The target is the bacterial sporulation protein YabP.

Target sequence: MAEEKKKGRHTLNMEERERVRIGGVMEVLSFDEDGIMMETTCGLLLLKGAGMHIGKLDLEAGDVVVDGSIDSMTYSDGTLAEKHSILGRLFR

Starting minibinder: MSEIEKIKSKIFKEKLEKLQKILGELKERVASGDKSLTMKTLSEIVLEMFSIAFEMRRVVVNEEQRKIVREYAKKVLSLQRIAKKKVRENQ

All structures here were computed, and the effect of each change was inferred from those predictions rather than measured.

The first round tried R81L, which was predicted to be strongly deleterious. In the starting design, Arg81 on the binder's third helix lay against the target's Glu27 and formed a salt bridge with it. With leucine there, the binder could not be placed reliably on the target. Leucine is shorter and uncharged, so the likely cost was the lost charge pairing. The starting design remained the template.

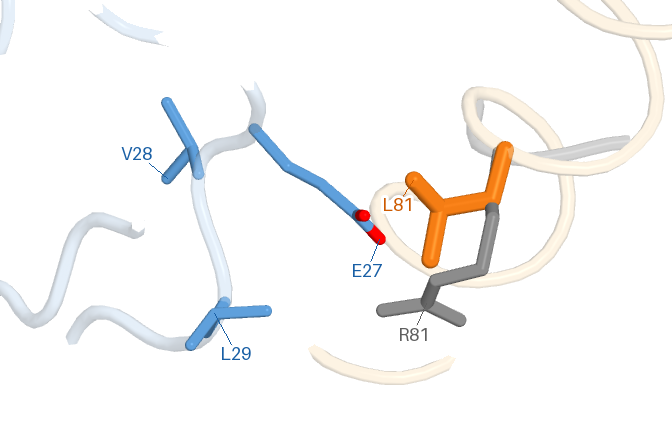
R81L overlaid on the earlier pose near target Glu27, Val28 and Leu29, with the old side chain in gray, the new one in orange and target residues in blue. The close-ups each come from a single predicted structure, whose polar contacts are dashed; the description keeps to bonds found in a majority of the models.

K74R, also on the third helix, was predicted to be neutral. Lys74 rested against the target's Phe91, and arginine did the same. Both have a long, flexible chain ending in a positive charge, and this contact seemed to accept either. The template kept its lysine.

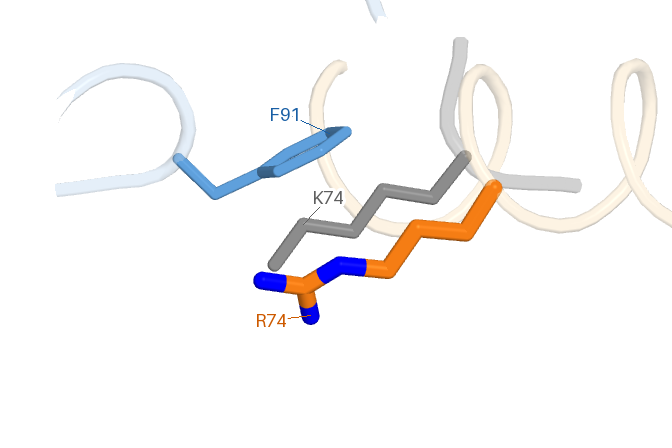
K74R beside the target's Phe91.

Next came R57Q, which was expected to help. Arg57, on the binder's second helix, had leaned on the target's loop residue Glu33 without forming a salt bridge. Glutamine instead made a hydrogen bond to the backbone of Glu33. A shorter side chain with a neutral amide may simply have been better placed to meet that backbone. This variant became the template.

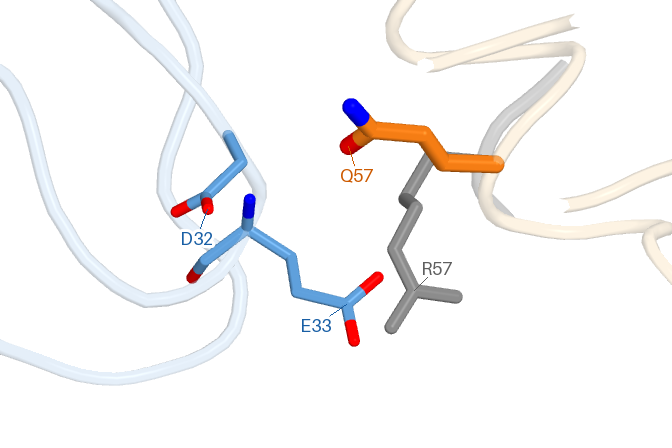
R57Q with target residues Asp32 and Glu33.

Round four combined K8R and K15S, and the pair was predicted to be beneficial. Both positions lie on the first helix, and neither touched the target consistently before or after. The contacts therefore did not explain the gain, and it could not be assigned to either change alone. Both were carried forward.

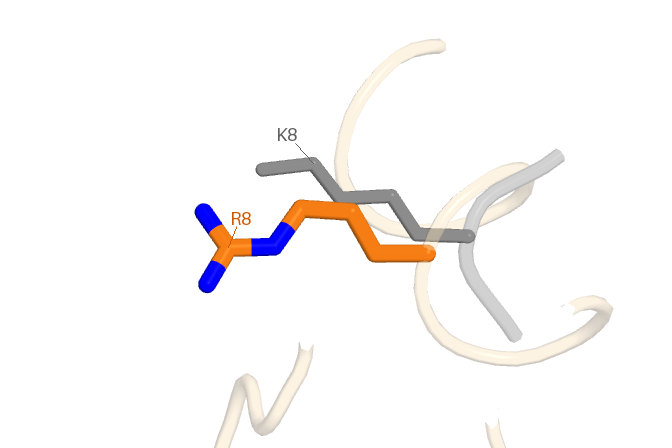
K8R, with no target residue near enough to be drawn.

Making A53F and F54K together on the second helix was expected to hurt badly. Phe54 had been the most widely connected residue at the interface, touching the target's Phe31, Asp32, Glu33, Met52, His53 and Ile54. Lysine reached only His53. The new Phe53 still met target Phe31, as alanine had, but the binder's Phe50 lost Val28, and Gln57 lost both its contact with Asp32 and its hydrogen bond, now merely resting on Glu33.

Replacing a broad aromatic ring with a thin, charged chain plausibly left a partly hydrophobic patch uncovered, though the added bulk at 53 could also have contributed. Neither change was kept.

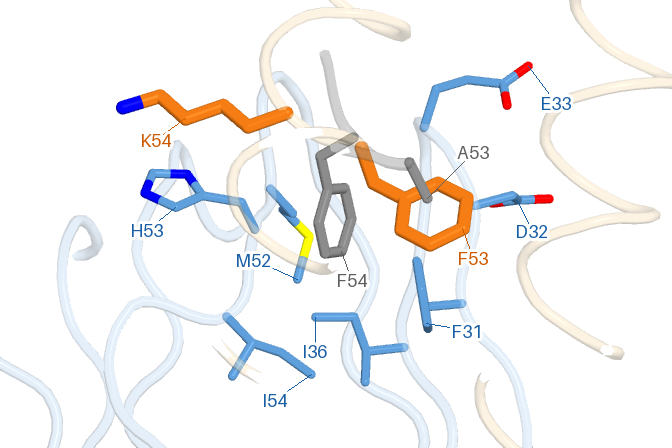
A53F and F54K among target residues including Phe31, Glu33, Met52, His53 and Ile54.

When F54K was paired with K74R instead, the prediction was again strongly deleterious. No dependable binding arrangement emerged, so there were no new contacts to compare with those of Phe54 and Lys74. Since K74R alone had been neutral on an earlier template, and F54K was common to this round and the previous one, loss of the Phe54 ring was the likeliest cause. The template stayed as it was.

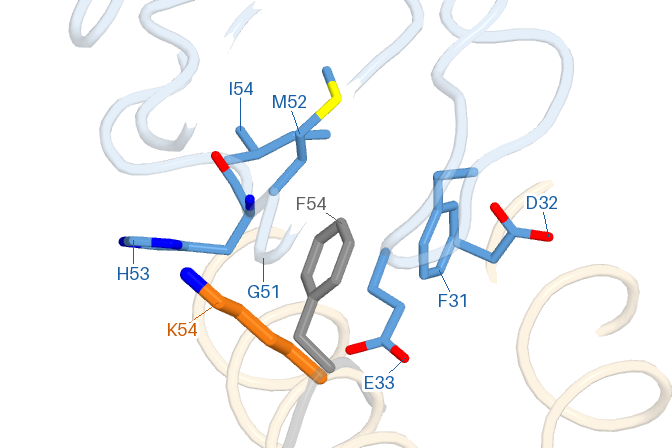
F54K superimposed on the earlier pose, near target Phe31, Glu33, Met52, His53 and Ile54.

K84M, late in the third helix, was predicted to be deleterious. Lys84 had donated a hydrogen bond to the backbone of the target's Met26, whereas methionine found no lasting contact. The binder's Phe54 also lost touch with Asp32. Methionine has much of lysine's length but lacks its amino group, which suggested that the polar tip mattered here. Lysine was retained.

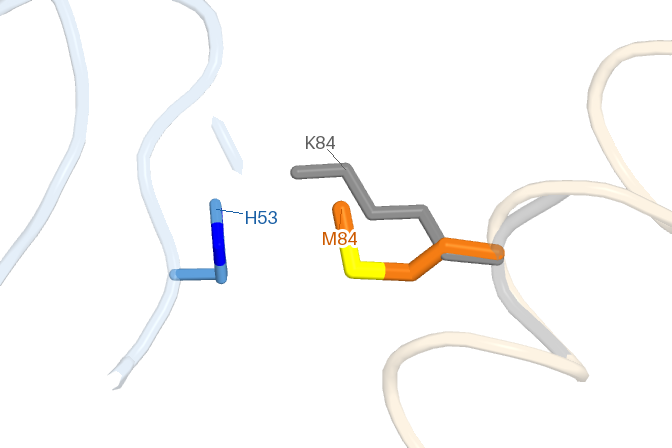
K84M with the old binder laid onto the new pose and the target's His53 drawn.

In round eight, I4E was expected to help. Neither isoleucine nor glutamate at this first-helix position had a stable contact with the target, and the only difference at the interface was that the binder's Leu77 no longer touched Ser30. Glutamate is generally favorable near the start of a helix, but that is a guess at the cause, as the contacts offered no explanation. Glu4 joined the template.

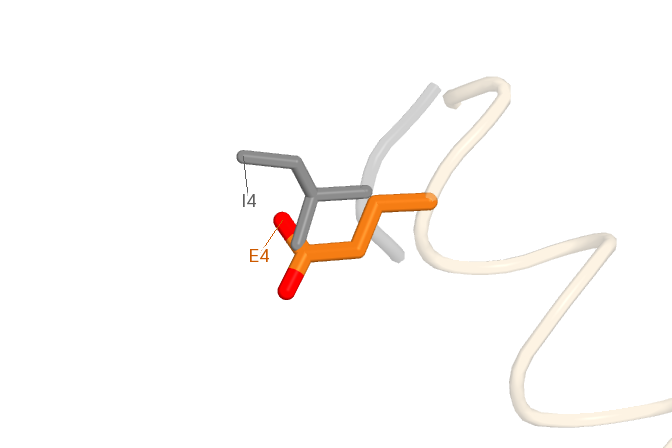
I4E, with no target residue in drawing range.

The combination of L16F and E28A came out neutral in the prediction. These first-helix positions stayed clear of the target with either set of side chains, so a larger hydrophobic group at one and a lost charge at the other had no interface contact to alter. They were not adopted.

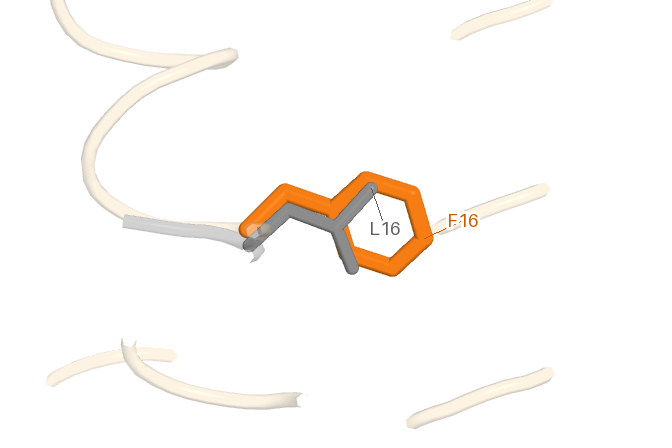
L16F, without any target residue close enough to show.

E25K with I82A was likewise expected to make no real difference. Position 25 on the first helix and position 82 on the third had no persistent target contacts before or after. Although residue 82 follows the salt-bridging Arg81, consecutive side chains in a helix point about a hundred degrees apart and can have very different jobs. The template was unchanged.

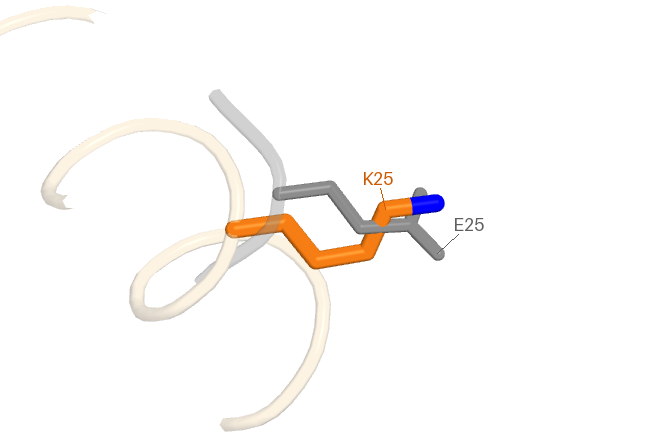
E25K, with no target residue near enough to appear.

For L42I, the predicted effect was severely deleterious. Leu42, on the second helix, had nestled against the target's loop residue Leu59, and the isoleucine variant gave no trustworthy placement of the binder. The two residues are equal in size and similarly hydrophobic, but isoleucine branches right next to the backbone and is somewhat less comfortable in a helix. Shape therefore appeared to matter at this spot, and leucine stayed.

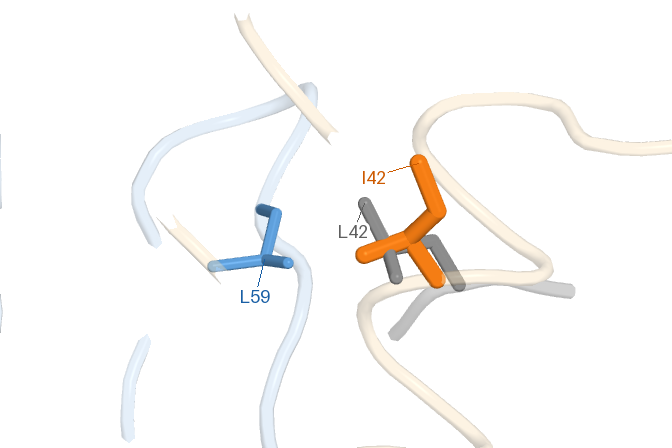
L42I set onto the earlier pose next to target Leu59.

L47W, further along the same helix, was expected to hurt a great deal. Leu47 had lain across a stretch of target strand made up of Ile54, Gly55, Lys56 and Leu57. With tryptophan, the complex could not be modelled with confidence. A large, rigid double ring probably did not fit where the helix ran close to that strand, so the template kept Leu47.

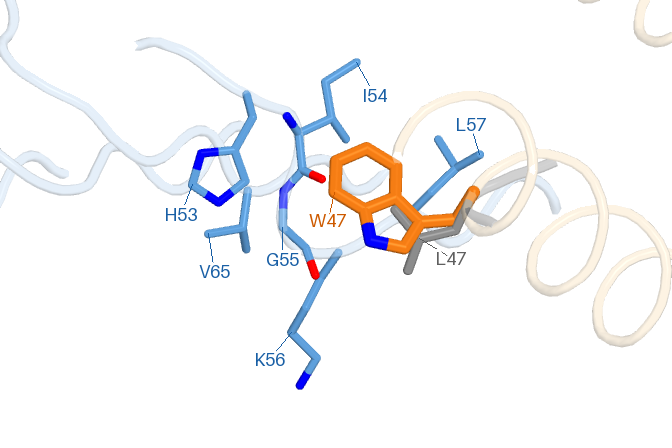
L47W overlaid on the earlier pose, with target His53 through Leu57 and Val65.

Round thirteen tested A53G, with a neutral predicted result. The methyl group of Ala53 had touched the target's Phe31, and glycine only grazed it. That small contact seemed dispensable, perhaps because the binder's Phe50, Phe54, Ala73 and Leu77 also surrounded the same ring. Alanine remained in the template.

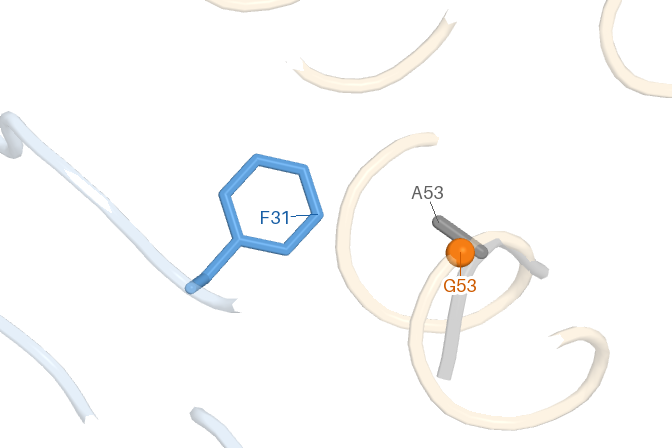
A53G next to the target's Phe31.

Q80T and I82E, made together on the third helix, were predicted to be beneficial. Threonine kept the contact that Gln80 had made with the target's Leu59, while position 82 remained off the interface. Nearby, the binder's Lys84 gained a contact with Leu59, and Arg81 stopped lying against Glu27 but kept the salt bridge.

The compact threonine may have let Lys84 approach Leu59, and glutamate may suit a position that does not meet the target. Neither change was tested alone, so the credit belonged to the pair, and both entered the template.

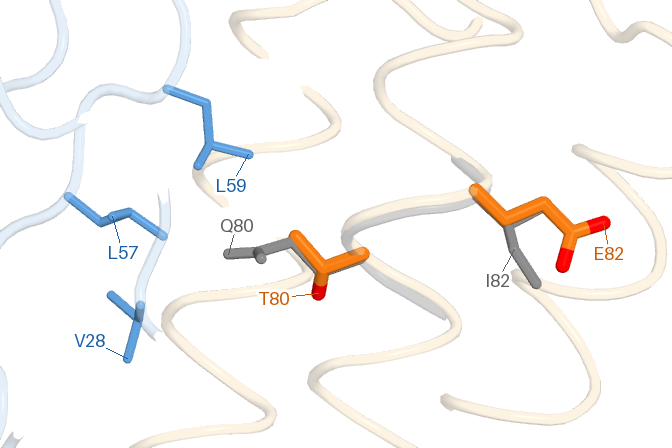
Q80T and I82E, with target Val28, Leu57 and Leu59.

K84E was expected to be highly deleterious. By now Lys84 both hydrogen bonded to the backbone of target Met26 and touched Leu59, and with glutamate no credible complex was obtained. Like methionine, a charged glutamate cannot donate that hydrogen bond. It would also bring a negative charge close to the target's Glu27, which might explain why it fared worse than methionine had. Lys84 was kept.

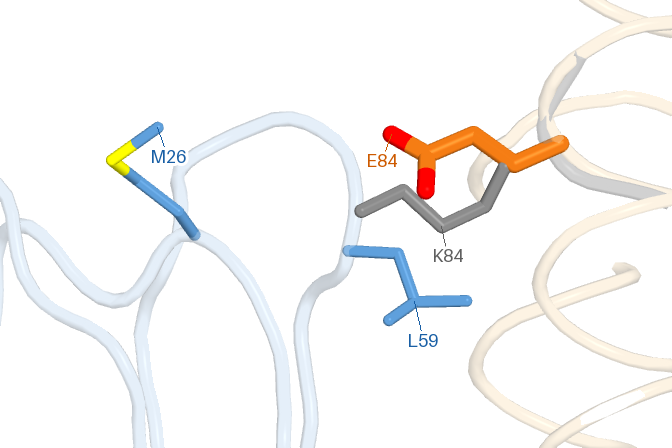
K84E placed on the earlier pose near target Met26 and Leu59.

The prediction for R58K plus E71K was neutral. Arg58, on the second helix, had only brushed the target's Glu33 and His53, and lysine made no regular contact. Position 71 on the third helix was off the interface in both forms. Elsewhere, the binder's Ser43 gained a contact with Leu59, while Gln57 lost a hydrogen bond that it had been making to the backbone of Phe31. These small shifts may have offset each other, and the pair was left out.

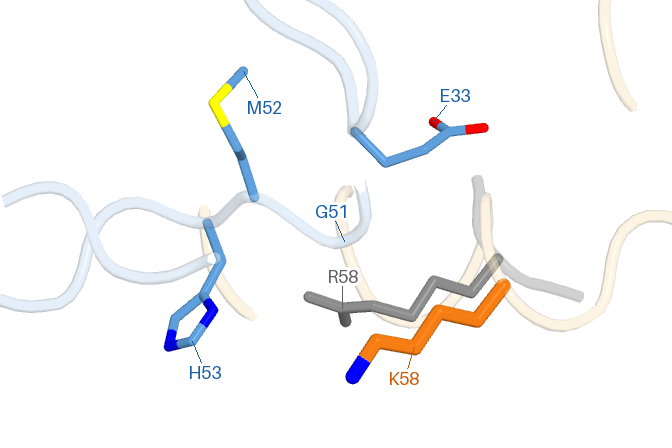
R58K near target Glu33, Gly51, Met52 and His53.

M39K, early in the second helix, was predicted to hurt substantially. Met39 had covered both Leu59 and Glu60 in the target's loop, but lysine kept only Glu60, and the binder shifted on the target. Far along the helix, Phe54 lost Asp32 and Glu33, and Gln57 lost its hydrogen bond to Phe31. A positive charge might look attractive beside a glutamate, yet hydrophobic contact with Leu59 appeared to matter more. Methionine stayed.

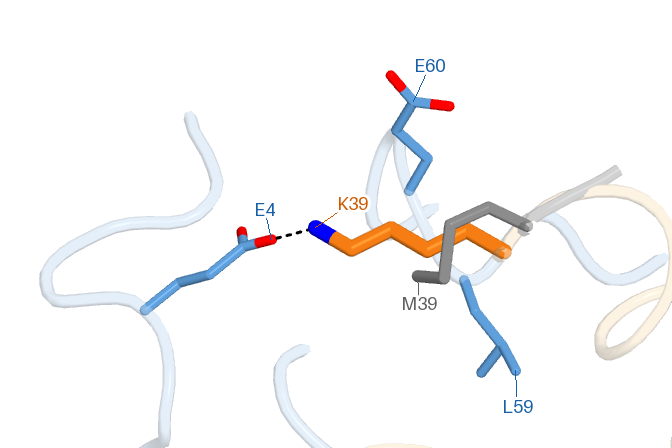
M39K with target residues Glu4, Leu59 and Glu60.

Round eighteen tried A73M, which was predicted to be deleterious. Ala73, on the third helix, touched the target's Phe31, and methionine did too, but the binder's Ala53 lost its own contact with that ring. The longer side chain probably crowded an already well-enclosed residue instead of filling empty space. It was not carried forward.

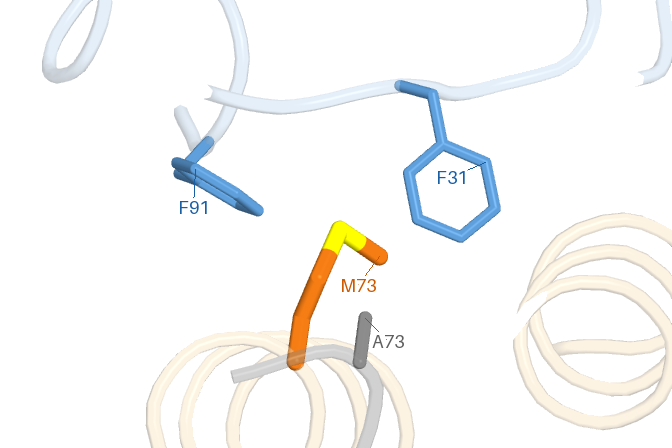
A73M with the target's Phe31 and Phe91.

The best design overall was the template from round fourteen, carrying I4E, K8R, K15S, R57Q, Q80T and I82E. It was predicted to be far better than the starting design, with a confidently modelled interface.

Final sequence: MSEEEKIRSKIFKESLEKLQKILGELKERVASGDKSLTMKTLSEIVLEMFSIAFEMQRVVVNEEQRKIVREYAKKVLSLTREAKKKVRENQ

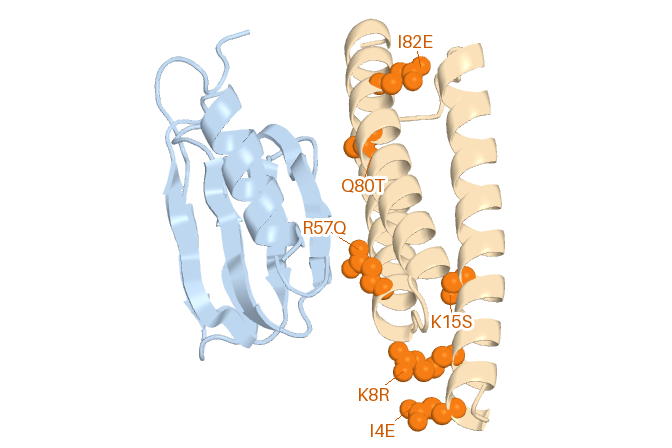
The whole final complex, with the target in pale blue, the binder in pale orange and the side chains that differ from the start as orange spheres.

For this target, the predictions favor a well-fitted hydrophobic face on the binder's second helix, supported by the third. That means an aromatic ring at 54 for the patch around target Phe31 and Met52 to Ile54, a moderately sized leucine at 47 along the strand, and methionine at 39 with leucine at 42 against Leu59. The binder's Val46, Phe50 and Leu77 complete this surface and Ser43 bonds to the Leu59 backbone, though none of these four was varied. Small side chains suit positions 53 and 73 beside target Phe31.

Around that core, the predictions favor glutamine at 57 for the backbone of target Phe31 and Glu33, arginine at 81 for Glu27, and lysine at 84 for the Met26 backbone. Threonine at 80 was favored together with glutamate at 82, and position 74 accepts lysine or arginine. The changes at 4, 8 and 15 were favored for reasons the contacts do not reveal. They argue against lysine at 39 or 54, extra bulk at 47 or 73, isoleucine at 42, and removing the positive, hydrogen-bonding tips at 81 and 84.